A binder for this site on a Nocardia tyrosine-type recombinase/integrase has to cover a patch of mostly nonpolar side chains while accommodating the amides, hydroxyls and charges scattered among them. The starting design is a helical minibinder of 77 residues. All structures and effects on binding described here are computed, and however plausible, none has been measured.

Target sequence: MIGIEQVLDTADYRTIAEQIPDQWRPLSGFLAVTGMRLGEAAALRVDDIDAGAGLCQVSRTWVPGVRCWYLQSARVVRCVQMPEVIVEALDLDRTDEELFRVDRAAGPGLIHRYRKVWAHAVNVVAADLDRRPRVNALRQMCGAQLLNAGVPVEEVAAQLGSSTLAVLRLPTA

Starting binder: MSEREAAKVARALVESELPDSVSEEEKERRVRELVKLIRFFESLSPESKLLRATVKLYAELIFGEEFLRFLERLLGR

Predicted structure:
Amino acid sequence: MIGIEQVLDTADYRTIAEQIPDQWRPLSGFLAVTGMRLGEAAALRVDDIDAGAGLCQVSRTWVPGVRCWYLQSARVVRCVQMPEVIVEALDLDRTDEELFRVDRAAGPGLIHRYRKVWAHAVNVVAADLDRRPRVNALRQMCGAQLLNAGVPVEEVAAQLGSSTLAVLRLPTA
Amino acid sequence: MSEREAAKVARALVESELPDSVSEEEKERRVRELVKLIRFFESLSPESKLLRATVKLYAELIFGEEFLRFLERLLGR
Repeated sequence: MIGIEQVLDTADYRTIAEQIPDQWRPLSGFLAVTGMRLGEAAALRVDDIDAGAGLCQVSRTWVPGVRCWYLQSARVVRCVQMPEVIVEALDLDRTDEELFRVDRAAGPGLIHRYRKVWAHAVNVVAADLDRRPRVNALRQMCGAQLLNAGVPVEEVAAQLGSSTLAVLRLPTA
Repeated sequence: MSEREAAKVARALVESELPDSVSEEEKERRVRELVKLIRFFESLSPESKLLRATVKLYAELIFGEEFLRFLERLLGR
């Protein structure tokens, strides 16, 4: 019995997304639909997408260190469902190997910039939301929406790269 | 449903969701995206719960609640 008061619902997302610059919106949508951690998404390469299979392999993540960011194995190596219609929204014809490069930012730079973009968008609509959700709220929203749609807890956990206990604690209806 | 029927539904949804100030070119682009989404959704196995839920979430985030309700009716049949 997960809680009824959703922290961030899809209407809240769309309100926030209206304040996100166009070039950053694909990353926001990707995080919201896949539930991927921002560090994982920032580590993705074009070759991690298997468009024919509709899958995205998550094998690496950026993590902050004492002096610099470093790349390590994802907490849970997994394949994330990427329906063909969503894959078609991604620009896979680029010569860059990073999947996400926005305003010349990639990797740790992408993480830093996106957090600022997200925080600014949230601040613009904060009065309407009653909250200031962090980027991780997108992952929580994804998990909650999948659970509410009747997806088995084990499949939600596999998609998110999370334990079933963590999924069961998500605030859903 | 036929491609003609999907285009008809997609056009109706675009007209209801997007204001008249949006260009006809942009509306046509949205119609094409919606047609692809409708046809993709119809091709999914009922047992593909994760994939169906992911597409529904994408649809709601991008096109709004009215389109989601339409997709849900397709599922319910």

The binder's third helix makes most of the contact, running from Leu50, near target Leu146 and Val151, to Leu61, near target Thr10 and Tyr13. Its second helix lies against target Pro83, Val85 and Glu88. Each mutant is built from and compared with the reference, the best design so far, which is initially the starting binder. All substitutions are in the binder.

Leucine 50 to arginine with glutamate 60 to phenylalanine is predicted to impair binding severely. No reliable complex emerges, so the new contacts are unknown. Leu50 normally rests against target Gln81, Leu146, Val151 and Gln159, where a charge may be hard to bury, and phenylalanine cannot make Glu60's hydrogen bond to target Thr10.

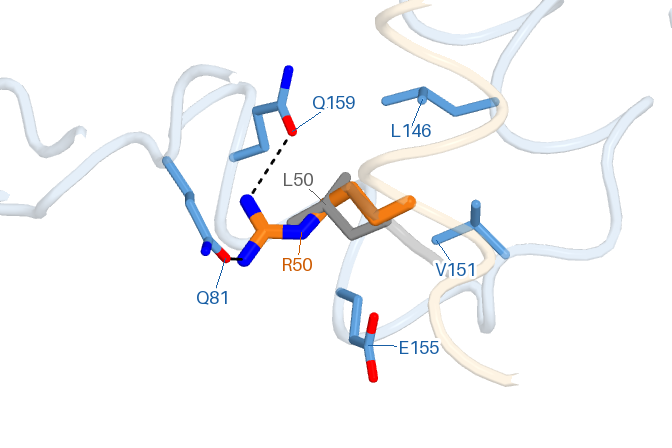
Leucine 50 to arginine near target Gln81, Leu146, Val151 and Gln159, with the old side chain gray, the new one orange and target residues blue. Here and below, any dashes link polar atoms that lie close in one sampled model; only those that persist from model to model count as bonds in the text.

Combining lysine 36 to glutamate with glutamate 60 to glutamine is predicted to impair binding. Gln60 keeps the hydrogen bond to target Thr10, whereas Glu36 replaces a salt bridge to target Glu88 with neighboring negative charges. Repulsion is the likelier cause.

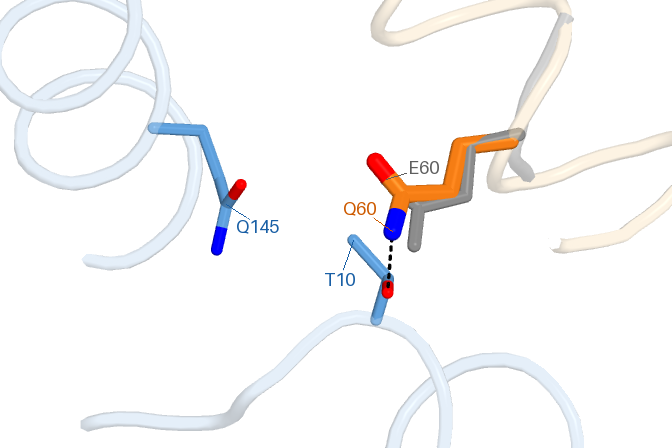
Glutamate 60 to glutamine beside target Thr10 and Gln145.

Lysine 36 to arginine, leucine 37 to isoleucine and alanine 53 to aspartate together bring a large predicted loss of binding. The binder's placement becomes uncertain. The first two substitutions are conservative, but the third puts a carboxylate where alanine grazes target Leu146, Ala149 and Val151, which may poorly compensate it for lost water.

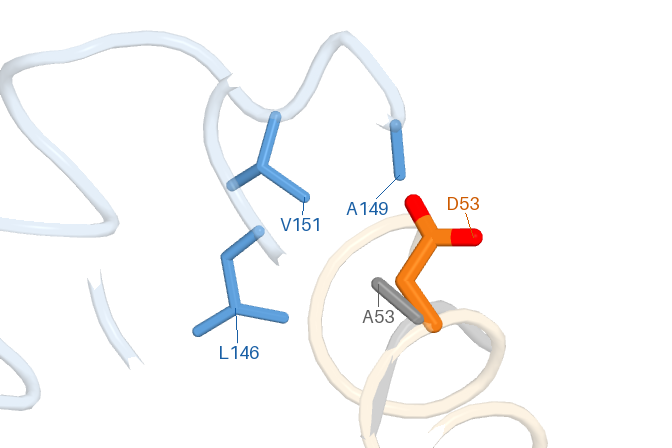
Alanine 53 to aspartate beside target Leu146, Ala149 and Val151.

A mutant carrying phenylalanine 40 to isoleucine, glutamate 60 to arginine and leucine 61 to aspartate is also predicted to impair binding greatly. It has no dependable docked structure. Leu61 ordinarily nestles among target Thr10, Tyr13, Ala32 and Met141, a largely nonpolar hollow that seems ill suited to aspartate. Arg60 could add repulsion from target Arg14.

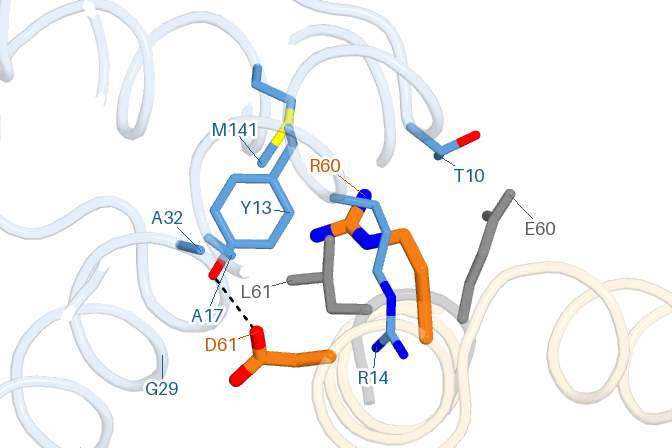
Leucine 61 to aspartate and glutamate 60 to arginine near target Thr10, Tyr13, Arg14 and Met141.

With leucine 57 to isoleucine and leucine 61 to phenylalanine, predicted binding falls sharply. Both stay hydrophobic, yet the binder finds no convincing position. Shape may matter: isoleucine branches nearer the backbone than Leu57, which fits against target Cys142 and Gln145, and phenylalanine needs more room than Leu61.

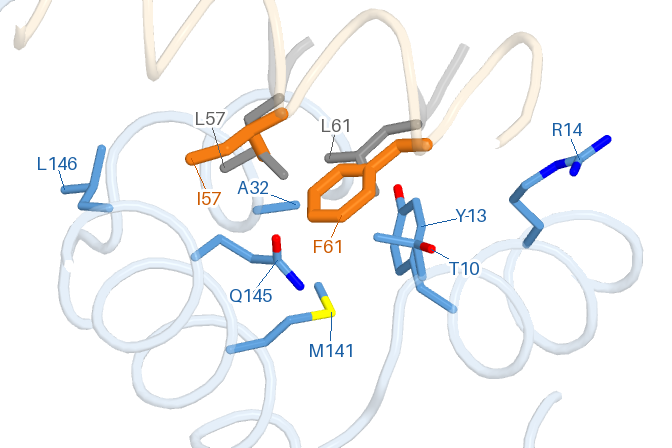
Leucine 61 to phenylalanine and leucine 57 to isoleucine near target Tyr13, Met141 and Gln145.

Changing leucine 37 to lysine and leucine 51 to lysine is predicted to impair binding heavily. The leucines cover target Val85 and Pro83, respectively. Placing charges over both nonpolar spots may be too costly, though the modelled complex is too uncertain to show this.

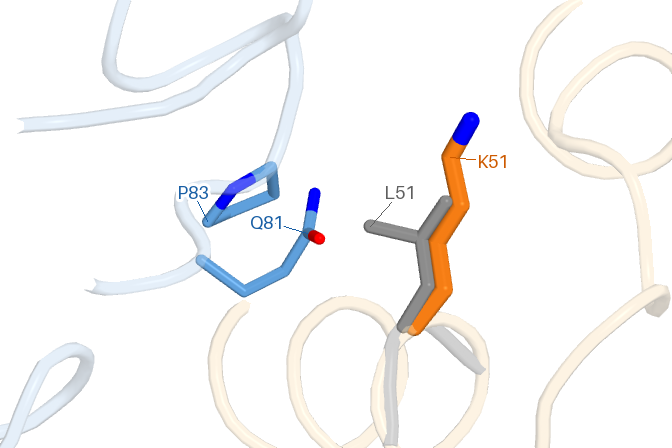
Leucine 51 to lysine beside target Gln81 and Pro83.

For leucine 37 to valine, alanine 53 to asparagine and leucine 57 to tryptophan, the prediction is again much weaker binding. No trustworthy arrangement is found. Valine shortens the reach toward target Val85, asparagine brings polarity toward target Val151, and tryptophan may crowd target Cys142 and Gln145. Both mutants that replace Leu57 fare badly, but neither isolates it.

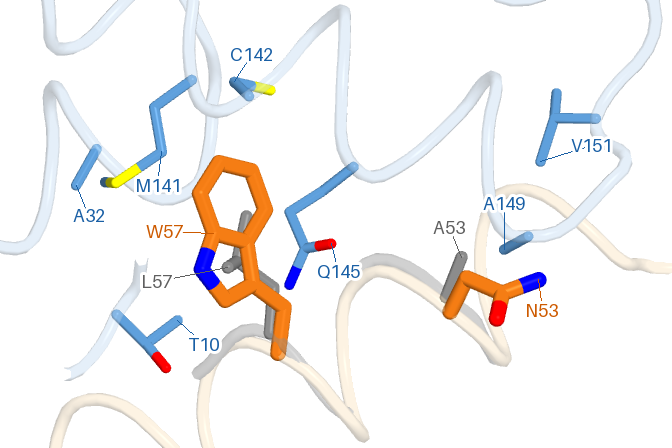
Leucine 57 to tryptophan and alanine 53 to asparagine near target Cys142, Gln145, Ala149 and Val151.

Leucine 37 to methionine, phenylalanine 40 to isoleucine and leucine 61 to isoleucine leave predicted binding about the same. Met37 still covers target Val85, and Ile40 trades target Pro83 for Glu84. Ile61 keeps target Thr10 and Tyr13 while exchanging Ala32 and Met141 for Val33. These positions appear to tolerate some nonpolar reshaping, and the reference stays.

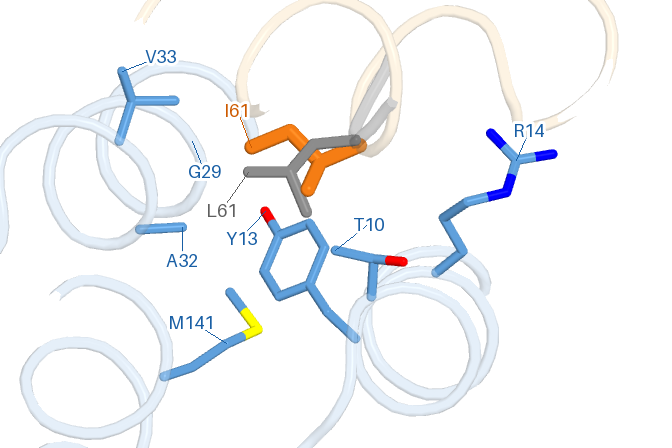
Leucine 61 to isoleucine among target Thr10, Tyr13, Ala32, Val33 and Met141.

Little change in binding is predicted for phenylalanine 40 to histidine, leucine 51 to arginine and alanine 53 to glutamine. His40 leaves target Pro83 and Val85 to hydrogen bond with Glu84. Arg51 gives up target Pro83 for hydrogen bonds to Gln81 and the backbone of the target's own Ala53, while binder Gln53 lies against target Ala149 and Val151. New contacts seem to offset lost packing, so a charge at binder position 51 can be accommodated. The reference is retained.

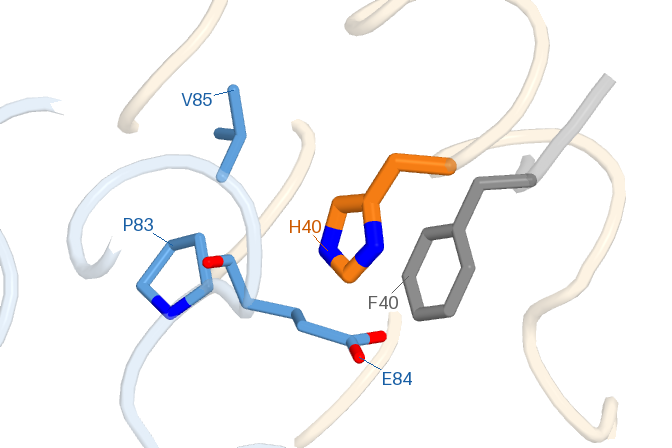
Phenylalanine 40 to histidine beside target Pro83, Glu84 and Val85.

Phenylalanine 40 to tyrosine with glutamate 65 to proline is predicted to improve binding. Tyr40 keeps the ring against target Pro83 and Val85, and adds packing on Glu84 and a hydrogen bond to its backbone. Pro65, like the glutamate, only brushes target Arg14, but the backbone of binder Leu61 now hydrogen bonds to that arginine. Either substitution could contribute, and both enter the new reference.

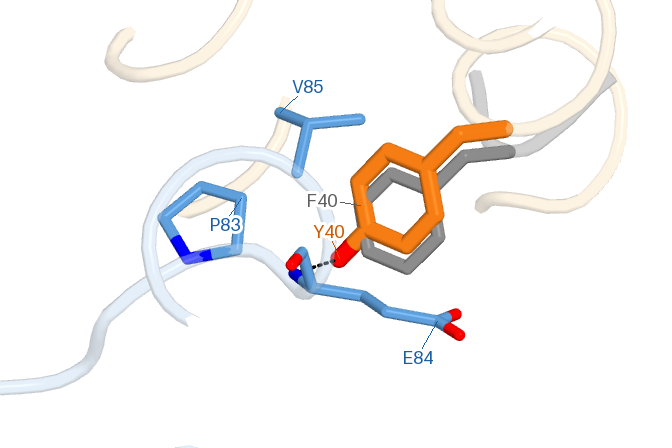
Phenylalanine 40 to tyrosine beside target Pro83, Glu84 and Val85.

Leucine 13 to isoleucine, serine 45 to proline and lysine 49 to proline are together predicted to impair binding. Binder positions 13 and 45 make no lasting target contact, and position 49 only skims the area around target Val151 before and after. The contacts do not explain the loss; the prolines may disturb the start of the third helix.

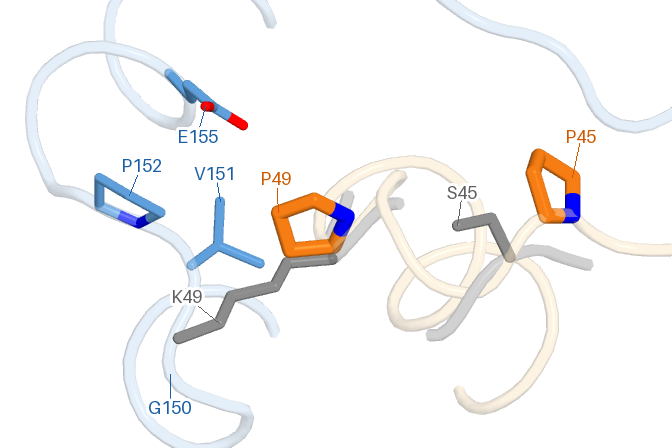
Lysine 49 to proline and serine 45 to proline near target Gly150, Val151, Pro152 and Glu155.

Predicted binding weakens with leucine 37 to phenylalanine, tyrosine 58 to arginine and phenylalanine 67 to tyrosine. Phe37 still meets target Val85, and position 67 remains off the interface. Arg58 keeps the tyrosine's contacts with target Val33 and Ile86 but loses Val85, and its charge probably suits these aliphatic neighbors poorly.

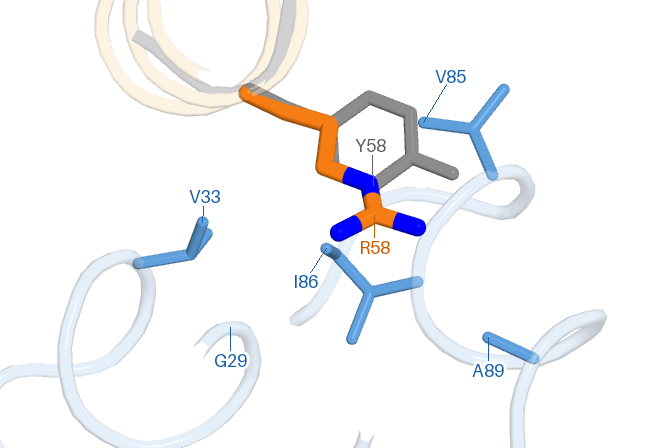
Tyrosine 58 to arginine near target Val33, Val85 and Ile86.

The mutant with tyrosine 58 to isoleucine, glutamate 60 to serine and glycine 64 to glutamate is predicted to impair binding. Glu64 gains a salt bridge to target Arg14, but Ser60 loses the hydrogen bond to target Thr10, and Ile58 no longer reaches target Val85. Binder Tyr40 also loses Val85 and its hydrogen bond. The new ion pair apparently cannot make up the difference.

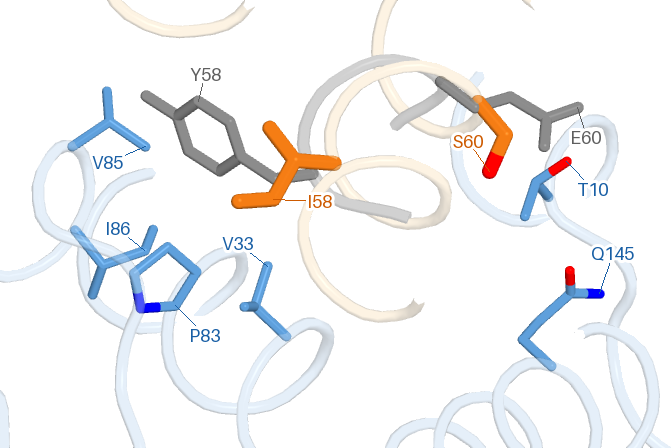
Tyrosine 58 to isoleucine and glutamate 60 to serine near target Thr10, Val33, Val85 and Ile86.

Pairing leucine 51 to phenylalanine with isoleucine 62 to valine lowers predicted affinity. Phe51 adds target Gln81 to its Pro83 contact, and position 62 remains marginal to target Arg14. Binder Tyr40 loses its hydrogen bond to target Glu84, perhaps because the larger ring shifts the local fit.

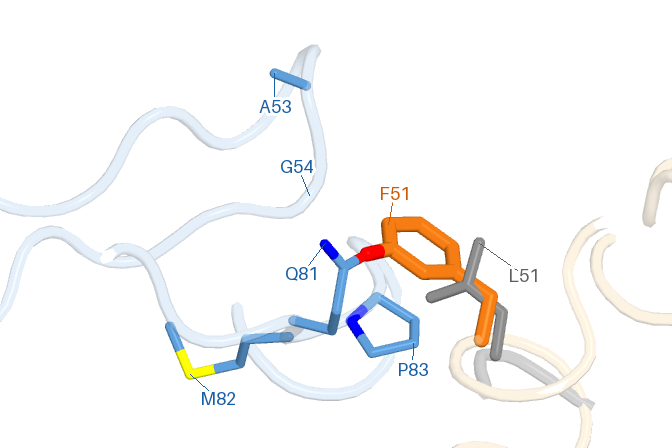
Leucine 51 to phenylalanine beside target Gln81, Met82 and Pro83.

Tyrosine 58 to phenylalanine, glutamate 60 to phenylalanine and leucine 61 to phenylalanine are jointly predicted to impair binding. Phe58 trades target Val85 for Ala89 and Leu90, Phe61 adds target Val33, and binder Arg29 gains a salt bridge to target Asp91. However, hydrogen bonds to target Thr10, Arg14 and Glu84 disappear, which may outweigh these gains. Since Phe60 and Phe61 both dock here, neither alone is sure to disrupt the complex.

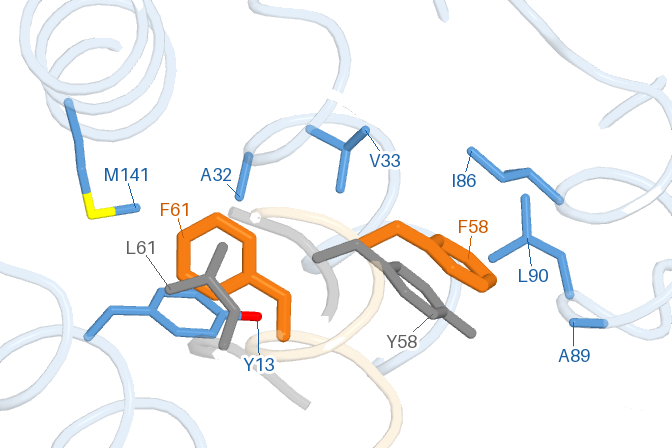
Leucine 61 to phenylalanine and tyrosine 58 to phenylalanine near target Tyr13, Val33, Ile86 and Met141.

Lysine 49 to leucine, threonine 54 to isoleucine and glutamate 60 to histidine are predicted to improve binding. Ile54 extends threonine's packing on target Pro83 to Gln81, His60 preserves the hydrogen bond to target Thr10, and Leu49 stays peripheral. Binder Leu51 gains target Gln81, and binder Tyr58 gains target Ala89 and Leu90. Better nonpolar coverage may outweigh the losses, which include Tyr40's hydrogen bond, though no single substitution can be credited. All three are carried forward.

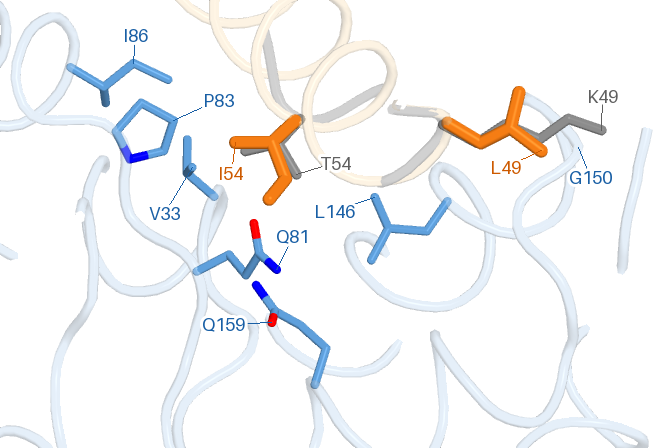
Threonine 54 to isoleucine and lysine 49 to leucine near target Gln81, Pro83, Leu146 and Gly150.

This mutant, with Tyr40, Leu49, Ile54, His60 and Pro65, is the best design overall. It has a confidently modelled interface and is predicted to bind far better than the starting binder.

Final binder: MSEREAAKVARALVESELPDSVSEEEKERRVRELVKLIRYFESLSPESLLLRAIVKLYAHLIFGPEFLRFLERLLGR

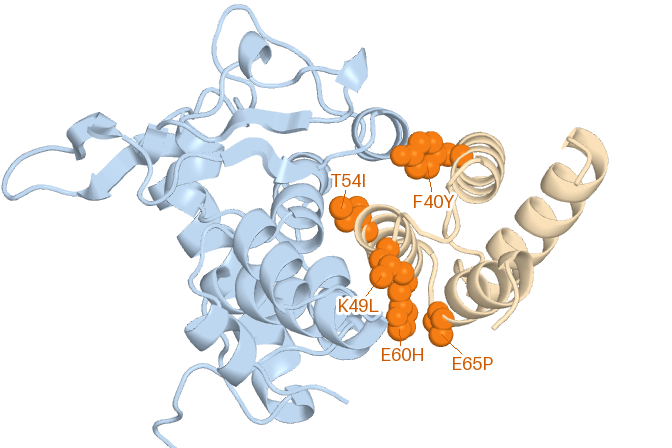
The whole final complex, with the target pale blue, the binder pale orange and side chains that differ from the start as orange spheres.

The predictions favor a mostly nonpolar third helix: Leu50 against target Leu146 and Val151, Leu51 and Ile54 over target Gln81 and Pro83, Leu57 against target Cys142 and Gln145, and a leucine-sized residue at 61 beside target Tyr13 and Met141. Tyrosine is favored at 58, covering target Val33, Ile86, Ala89 and Leu90, and every mutant replacing it fares worse. Position 60 seems best filled by a side chain that hydrogen bonds to target Thr10. On the second helix, an aliphatic residue at 37 and tyrosine at 40 cover target Val85 and Pro83.

The predictions argue against charges at binder positions 50, 58 and 61, aspartate at 53, an acid facing target Glu88, reshaping Leu57, and prolines at 45 and 49. Each warning comes from combined substitutions and remains an inference. Extra bulk or a new salt bridge is not enough in itself; the favored designs extend their packing while keeping the hydrogen bond to target Thr10.